Designing a minibinder against a Microvirga PH domain-containing protein

The target is a PH domain-containing protein from Microvirga.

Target sequence: MGLINKILGQASDLTSDQARQELDGVLLPDEPVEVAFKVVRDLFVFTDRRLILVDKQSLTGRKVEYLIIPYRAITTYSIENAGTFDMDSDLKIWISGRAEPIQKVLKSGANIRGIQAAIASAL

Starting binder sequence: DKDSKREKIRALKLGLNILFFQFGDPDDDVDKLIDKFYTALKNGDDSYIKLFEKIIKLIKKAVKKDSKKAQEFINNIEELFKEVLA

Modelled complex:
Amino acid sequence: MGLINKILGQASDLTSDQARQELDGVLLPDEPVEVAFKVVRDLFVFTDRRLILVDKQSLTGRKVEYLIIPYRAITTYSIENAGTFDMDSDLKIWISGRAEPIQKVLKSGANIRGIQAAIASAL
Amino acid sequence: DKDSKREKIRALKLGLNILFFQFGDPDDDVDKLIDKFYTALKNGDDSYIKLFEKIIKLIKKAVKKDSKKAQEFINNIEELFKEVLA
Repeated sequence: MGLINKILGQASDLTSDQARQELDGVLLPDEPVEVAFKVVRDLFVFTDRRLILVDKQSLTGRKVEYLIIPYRAITTYSIENAGTFDMDSDLKIWISGRAEPIQKVLKSGANIRGIQAAIASAL
Repeated sequence: DKDSKREKIRALKLGLNILFFQFGDPDDDVDKLIDKFYTALKNGDDSYIKLFEKIIKLIKKAVKKDSKKAQEFINNIEELFKEVLA
């Protein structure tokens, strides 16, 4: 196991192999997964070139949406906590050419700091 | 190996940001230093060496001494930087 994989594995909720398995056929053969984060059932997968949001839309996970966000398309992001005793965070990502941001609730227990660091590294 | 070096440089940026966001002091503006470090490294500007040293110094100052996870992460990042310099 190389030093790069050791560093990135320390940050990631999933191994690269686990993330590739979730992304059946979406990744290019020469596209490494750098880090991946799990928020309830959804995945935030960061590759060397794009963010892939995996939205599992059914109870069984059989209906899945893959939202492909090239890093160059990200213009602004924000993370906002909701309420006084609510530990959930509200992530918004603005995409070039779209008026409305992509919005995700980051439930308590999500690696919010890891997700923020990965987005910041992509910009 | 050219591809290996490019991957190491990108992994350094990601690793430093993760280290800072998880263990650093947000008041130290280390994220801005990480951006400058990455730009200098990509452009071959020798200031990247001093920038790296400053980033690590600030992060070490913020990390609690009993955090074995943070100390191991720092060591791995420092080793990777040595490989990039080699």

All structures and outcomes here are computed predictions, not measurements, and real binding may differ.

Trial 1 makes K13G/L80I in the starting design and is predicted to destabilize the complex severely. Beforehand, binder K13 in helix 1 lies against target S121 and hydrogen bonds to its backbone, while binder L80 in helix 4 meets the hydrophobic target residues L3, I4 and I7. The variant cannot be placed reliably. Glycine and beta-branched isoleucine both suit a helix less well than the residues they replace, so either could be responsible.

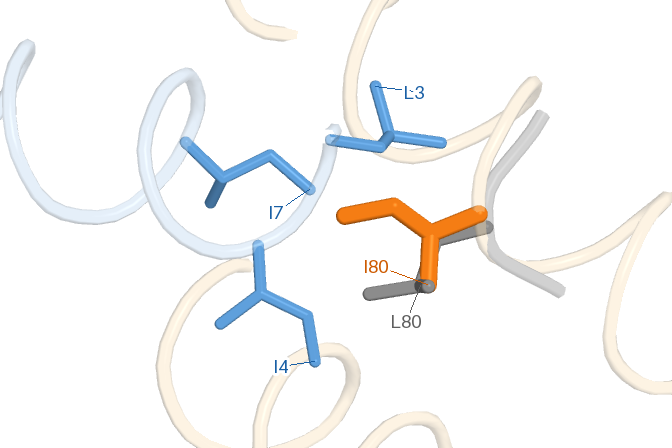
L80I near target L3, I4 and I7, overlaid on the earlier pose, with the old side chain gray, the new one orange and target residues blue. Only one of the repeated predictions is pictured each time, with dashes for its possible hydrogen bonds; only those that persist from model to model count as bonds in the text.

Trial 2 tries K13H/E72H, and the modelled interaction gets much weaker. Binder E72 in helix 4 only grazes target Q10, so K13 has more contact to lose. Histidine may fail to reach target S121 as lysine does, but no dependable binding position emerges to check this.

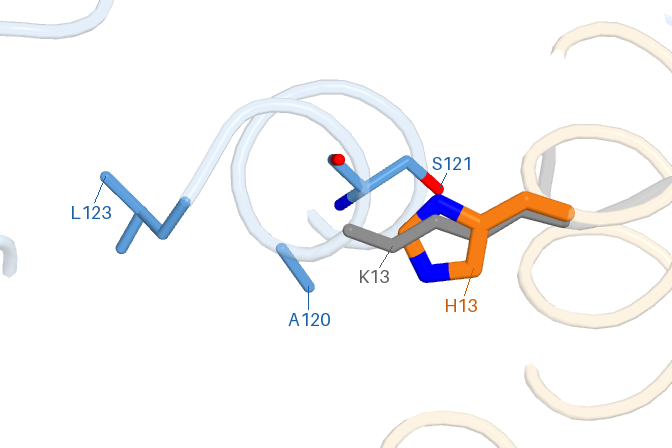
K13H overlaid on the earlier pose, beside target A120, S121 and L123.

In trial 3, E7R/I18T is computed to be highly unfavorable. Both sites are in helix 1, where E7 skims target I4 and I18 rests on target A11 and A117. One mutation reverses a charge and the other makes a hydrophobic contact smaller and more polar. The variant's placement is uncertain, and their effects cannot be separated.

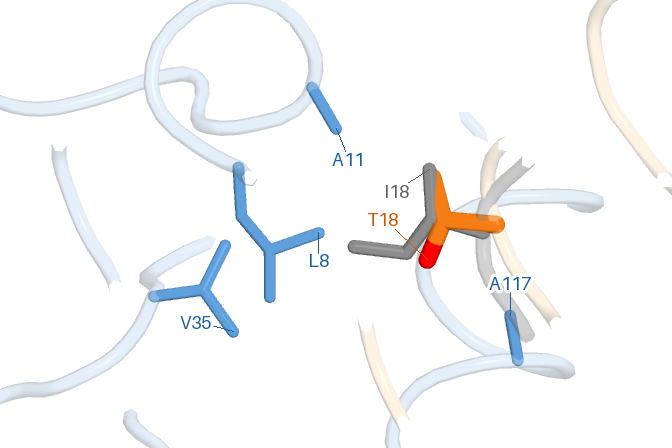
I18T with target L8, A11, V35 and A117.

Trial 4, R10I/L14T in helix 1, is predicted to be very damaging. Binder R10 originally forms a salt bridge with target E34, touches target D48 and hydrogen bonds to the backbone of target T47. Binder L14 sits among target L8, E34, V35, A118 and S121. No convincing complex results, plausibly because isoleucine cannot pair with a carboxylate and threonine fills less of a largely nonpolar site.

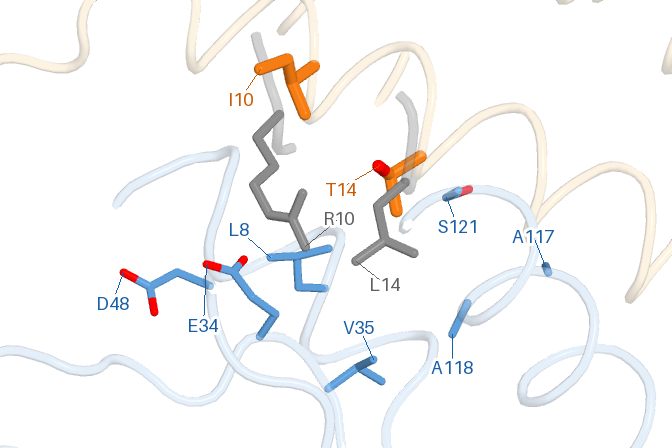
R10I/L14T among target L8, E34, V35, D48, A118 and S121.

Trial 5 introduces E7A/D35R, which is predicted to stabilize the complex and replaces the starting sequence as the working design. Binder position 7 still only skims target I4, and position 35 in helix 2 has no consistent target contact before or after. Elsewhere, binder Q22 gains contact with target R113, while binder R10 and K13 lose hydrogen bonds to the target backbone. These changes do not clearly explain the gain.

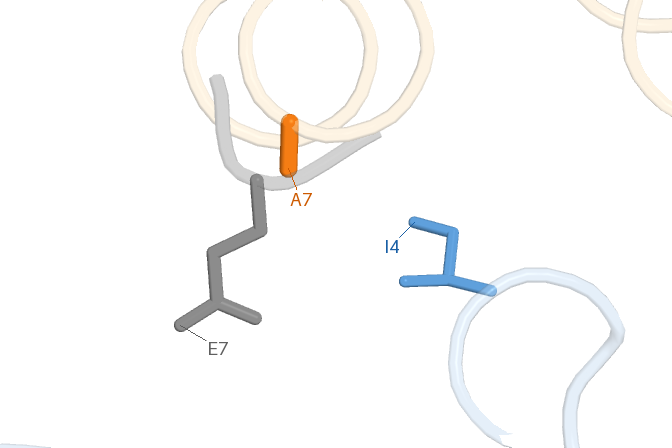
E7A next to target I4.

With F21H in trial 6, the binder is predicted to bind more weakly than the working design. F21, in helix 1, lies across target R113, Q116 and A117. Histidine packs only against A117, although a backbone hydrogen bond to R113 appears. The contacts of binder Q22 with target R113 and binder F73 with target I7 also go. The smaller, more polar ring probably covers this surface less well.

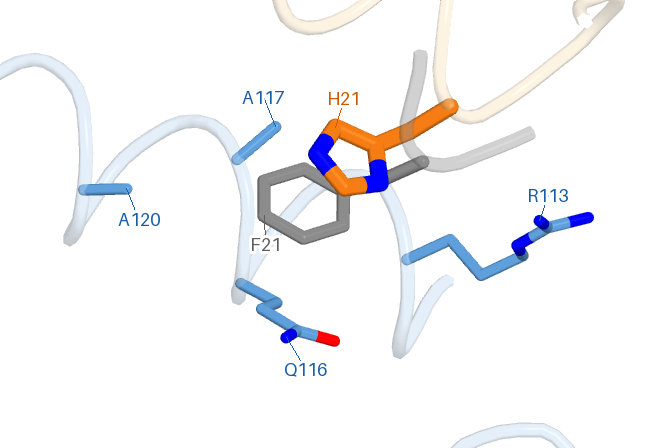
F21H facing target R113, Q116, A117 and A120.

Trial 7 makes N17F in helix 1, and the modelled interaction gets stronger, so the mutation is kept. Asparagine touches target A117 and hydrogen bonds to target S121. Phenylalanine gives up that bond but spreads over target A117, A120 and S121, whose small side chains likely leave room for a broad ring. Binder K13 also regains its hydrogen bond to the target backbone, and binder L14 picks up target L8.

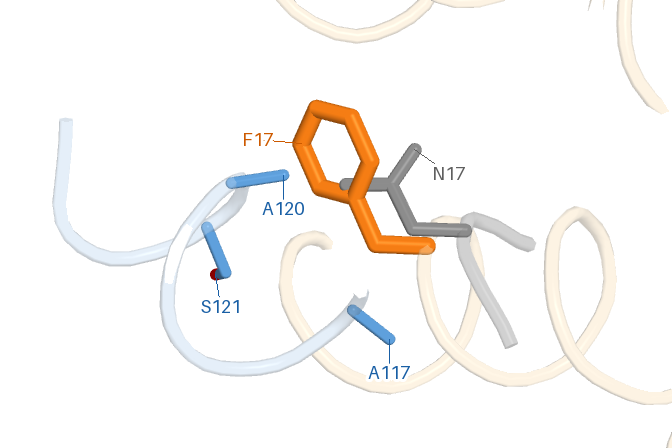
N17F over target A117, A120 and S121.

Trial 8, L14F, is predicted to destabilize the complex greatly. Leucine contacts target L8, V35, A118 and S121, and phenylalanine keeps these while adding target A11 and A117. The contacts alone do not account for the loss. A rigid ring may fit this site poorly even while touching more of it.

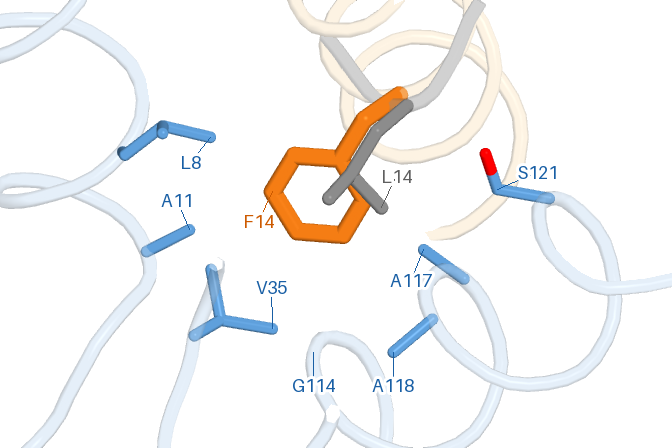
L14F surrounded by target L8, A11, V35, A117, A118 and S121.

In trial 9, R10E/E79R is computed to be unfavorable. Binder position 10 loses its salt bridge to target E34, along with its packing and backbone hydrogen bond at target D48. In helix 4, R79 touches target L3 as the glutamate did, but brings a positive charge near target K6. Both reversals appear to oppose the local charge, and either may contribute.

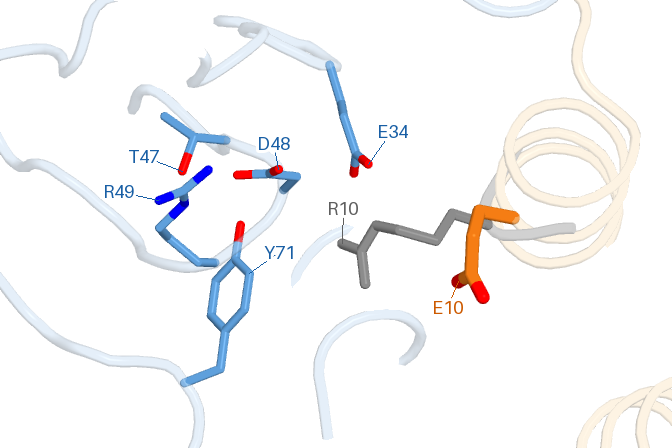
R10E near target E34, T47, D48 and R49.

Trial 10 combines I18T/F23Y, which is predicted to be advantageous and joins the working design. Binder T18 retains contact with target A11 but not target A117, and position 23, also in helix 1, makes no lasting target contact with either ring. Binder L14 gains a backbone hydrogen bond to target S121 and loses target L8. The source of the benefit is unclear. Since I18T also appears in trial 3, the loss there may reflect E7R or the different surrounding sequence.

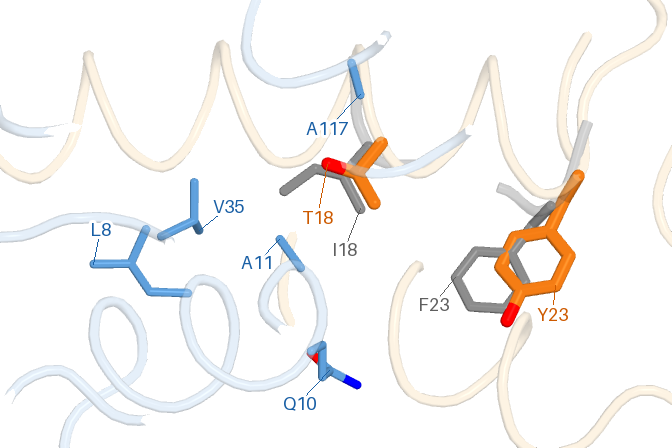
I18T/F23Y with target L8, Q10, A11, V35 and A117.

Trial 11, F21Y/K69E, is predicted to be tolerated without a clear gain and is not adopted. Tyrosine covers target R113, Q116, A117 and A120 just as phenylalanine now does, suggesting that their shared ring is what counts. In helix 4, E69 brushes target Q10 where lysine had no regular partner, and L80 adds a contact with target I4.

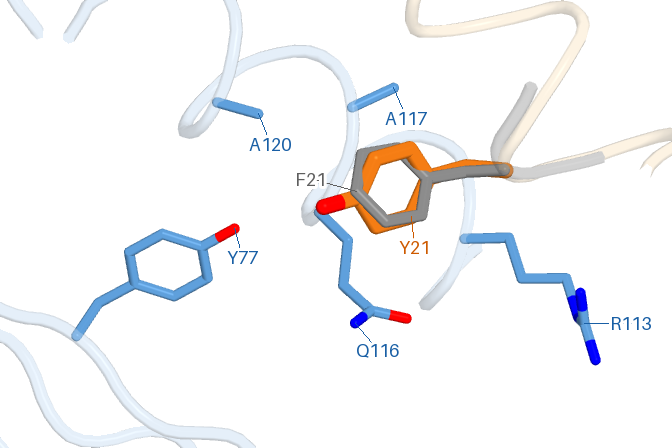
F21Y beside target Y77, R113, Q116, A117 and A120.

For L12A/F21Y in trial 12, the modelled interaction gets weaker. Y21 again preserves the ring's contacts, and position 12 in helix 1 has no persistent target contact in either form. Binder E83 loses target L3, while binder L80 gains target I4. Given trial 11, L12A is the likelier cause, perhaps through poorer packing within the binder.

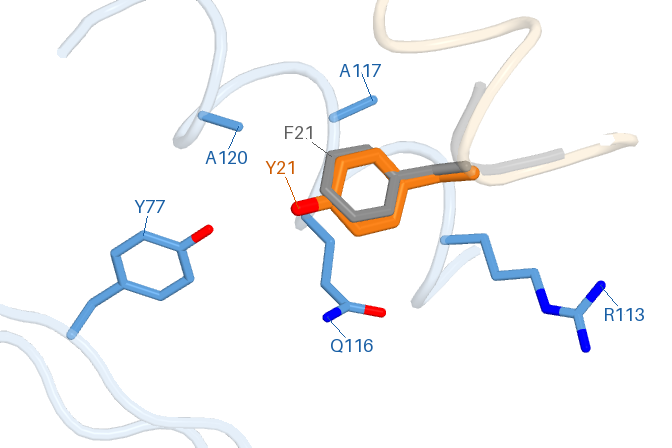
F21Y and target residues R113, Q116, A117 and A120.

Trial 13 tests K8M/F21Y and is computed to be neutral, leaving the working design unchanged. Methionine at position 8 in helix 1 leans on target I4 as lysine does, probably because both offer a long nonpolar stretch. Binder Y21 stays on target Q116, A117 and A120 and trades packing against target R113 for a backbone hydrogen bond.

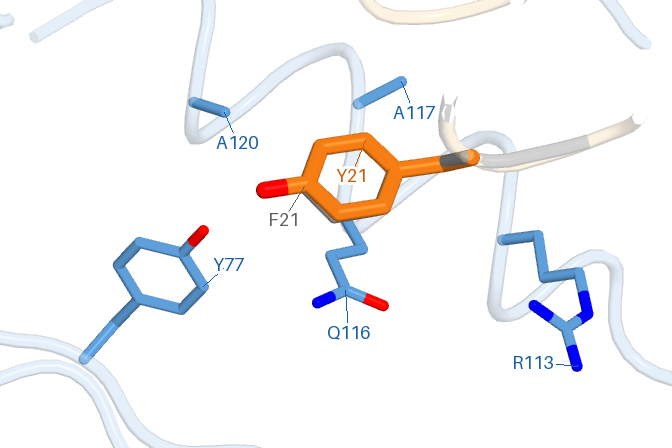
F21Y near target Y77, R113, Q116, A117 and A120.

The A7G/F17L variant of trial 14 is predicted to bind more weakly. Binder G7 remains at the fringe of target I4, and binder L17 still reaches target A117, A120 and S121, but the backbone hydrogen bond between binder L14 and target S121 disappears. Leucine may cover the patch less fully than a flat ring, or glycine may loosen helix 1.

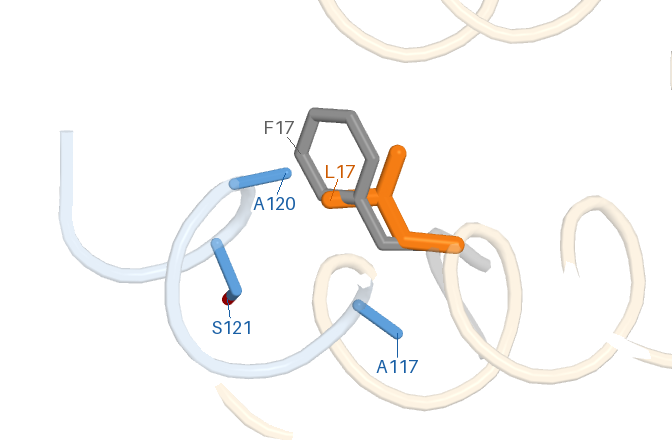
F17L against target A117, A120 and S121.

Trial 15 makes E79A alone, which is predicted to be tolerated but is not carried forward. Alanine maintains the contact with target L3, so the binder's carboxylate here seems to add little.

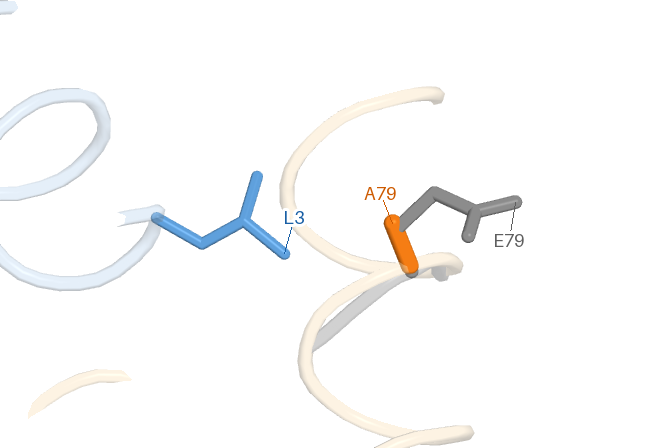
E79A beside target L3.

In trial 16, F21Y/R35N leaves the modelled interaction about as strong, and the working design stands. By now binder R35 hydrogen bonds to the backbone of target A120. Asparagine loses that bond, which suggests it is dispensable. Binder Y21 rests on target Q116 and A117 and makes a backbone hydrogen bond to target R113, but no longer packs against R113 or A120.

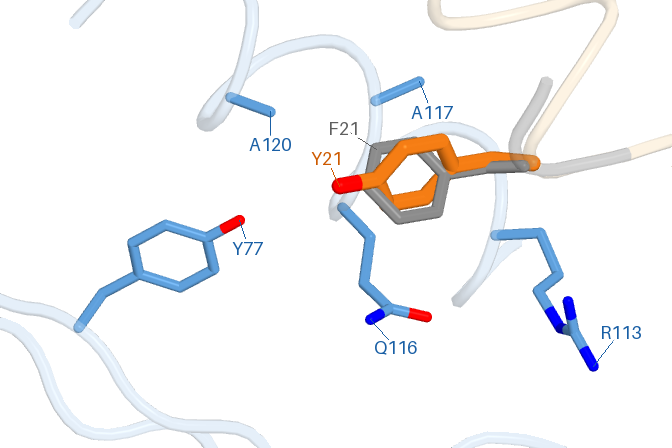
F21Y shown with target R113, Q116, A117 and A120.

Trial 17, K13G/L80E, is predicted to be severely damaging. Binder G13 loses the lysine's hydrogen bond and hardly reaches target S121. Binder E80 only grazes target L3, where leucine lay against target L3 and I7. The binder shifts, pulling its L14 off target S121 and its T18 off target A11. A charge on that hydrophobic patch is probably costly, though K13G may be harmful too.

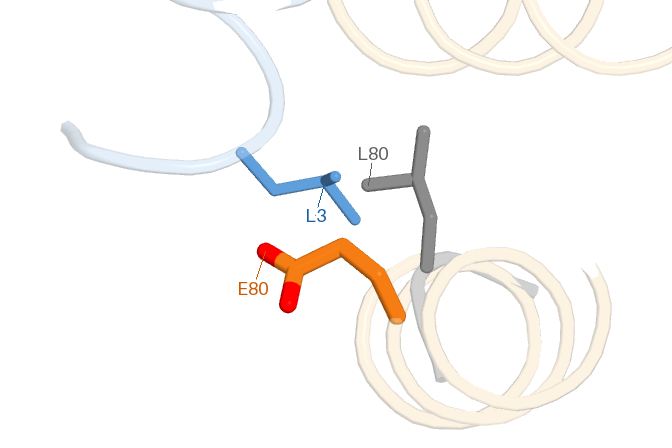
L80E near target L3, with the old binder overlaid on the new pose.

In trial 18, F17G is computed to be strongly unfavorable. The ring's coverage of target A117, A120 and S121 shrinks to a faint touch on A117. Hydrogen bonds from binder K13 and L14 to target S121, and from binder R35 to target A120, vanish as well. The ring likely both buries surface and steadies its neighbors, and glycine may also weaken the helix.

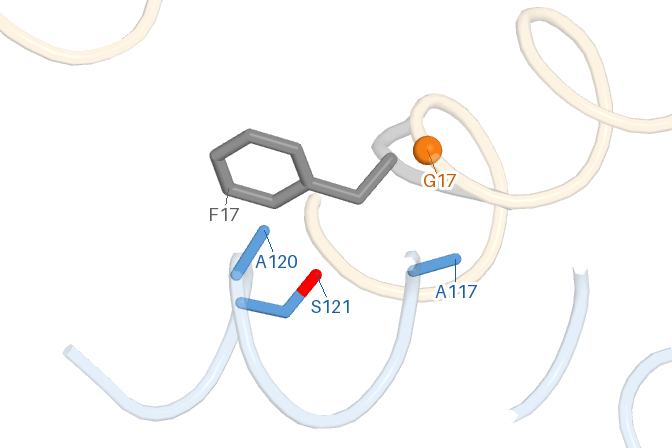
F17G opposite target A117, A120 and S121.

Trial 19 tries S4M/K8M, is predicted neither to stabilize nor to destabilize the complex, and is not kept. In helix 1, position 4 still only brushes target I4 and position 8 still rests on it. Extra hydrophobic character at this edge appears to offer little.

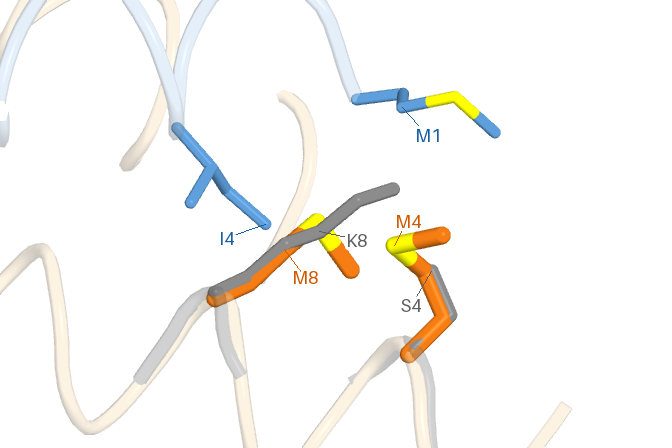
S4M/K8M near target M1 and I4.

The best design overall is the working design from trial 10, carrying E7A/N17F/I18T/F23Y/D35R. It is predicted to bind much more tightly than the starting design, and its interface is modelled with confidence.

Final binder sequence: DKDSKRAKIRALKLGLFTLFFQYGDPDDDVDKLIRKFYTALKNGDDSYIKLFEKIIKLIKKAVKKDSKKAQEFINNIEELFKEVLA

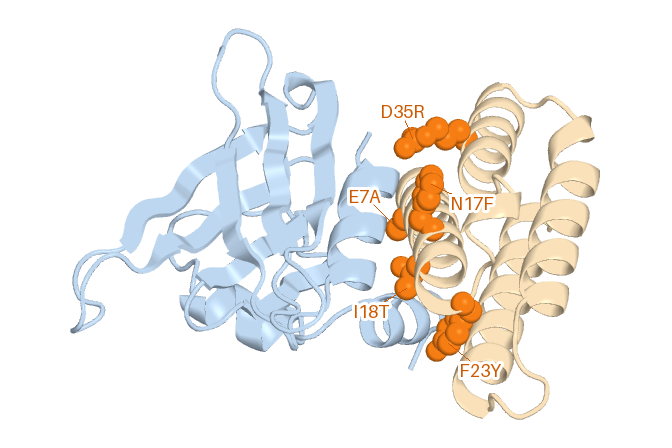
The whole final complex, with the target pale blue, the binder pale orange and side chains that differ from the start as orange spheres.

The predictions favor a binder whose helix 1 lays aromatic rings over the target helix running from R113 to S121. Phenylalanine at binder position 17 is the only gain traced to a single mutation, and position 21 suits phenylalanine or tyrosine better than histidine. Position 14, next to target V35 and A118, favors leucine. Arginine at 10, paired with target E34, and lysine at 13, bonded to the backbone of target S121, look worth keeping, although both are changed only alongside other mutations.

On helix 4, the modelled interface sets hydrophobic F73, I77 and L80 against the patch around target L3 and I7, with binder N76 hydrogen bonding to target Q10. Of these binder residues, only L80 is varied. Positions 4, 8 and 79 accept the uncharged replacements tried. The predictions argue against a bulky ring at 14 and glycine at 17 and, less directly, against glycine elsewhere in helix 1, negative charge at 10 or 80, and positive charge beside target K6.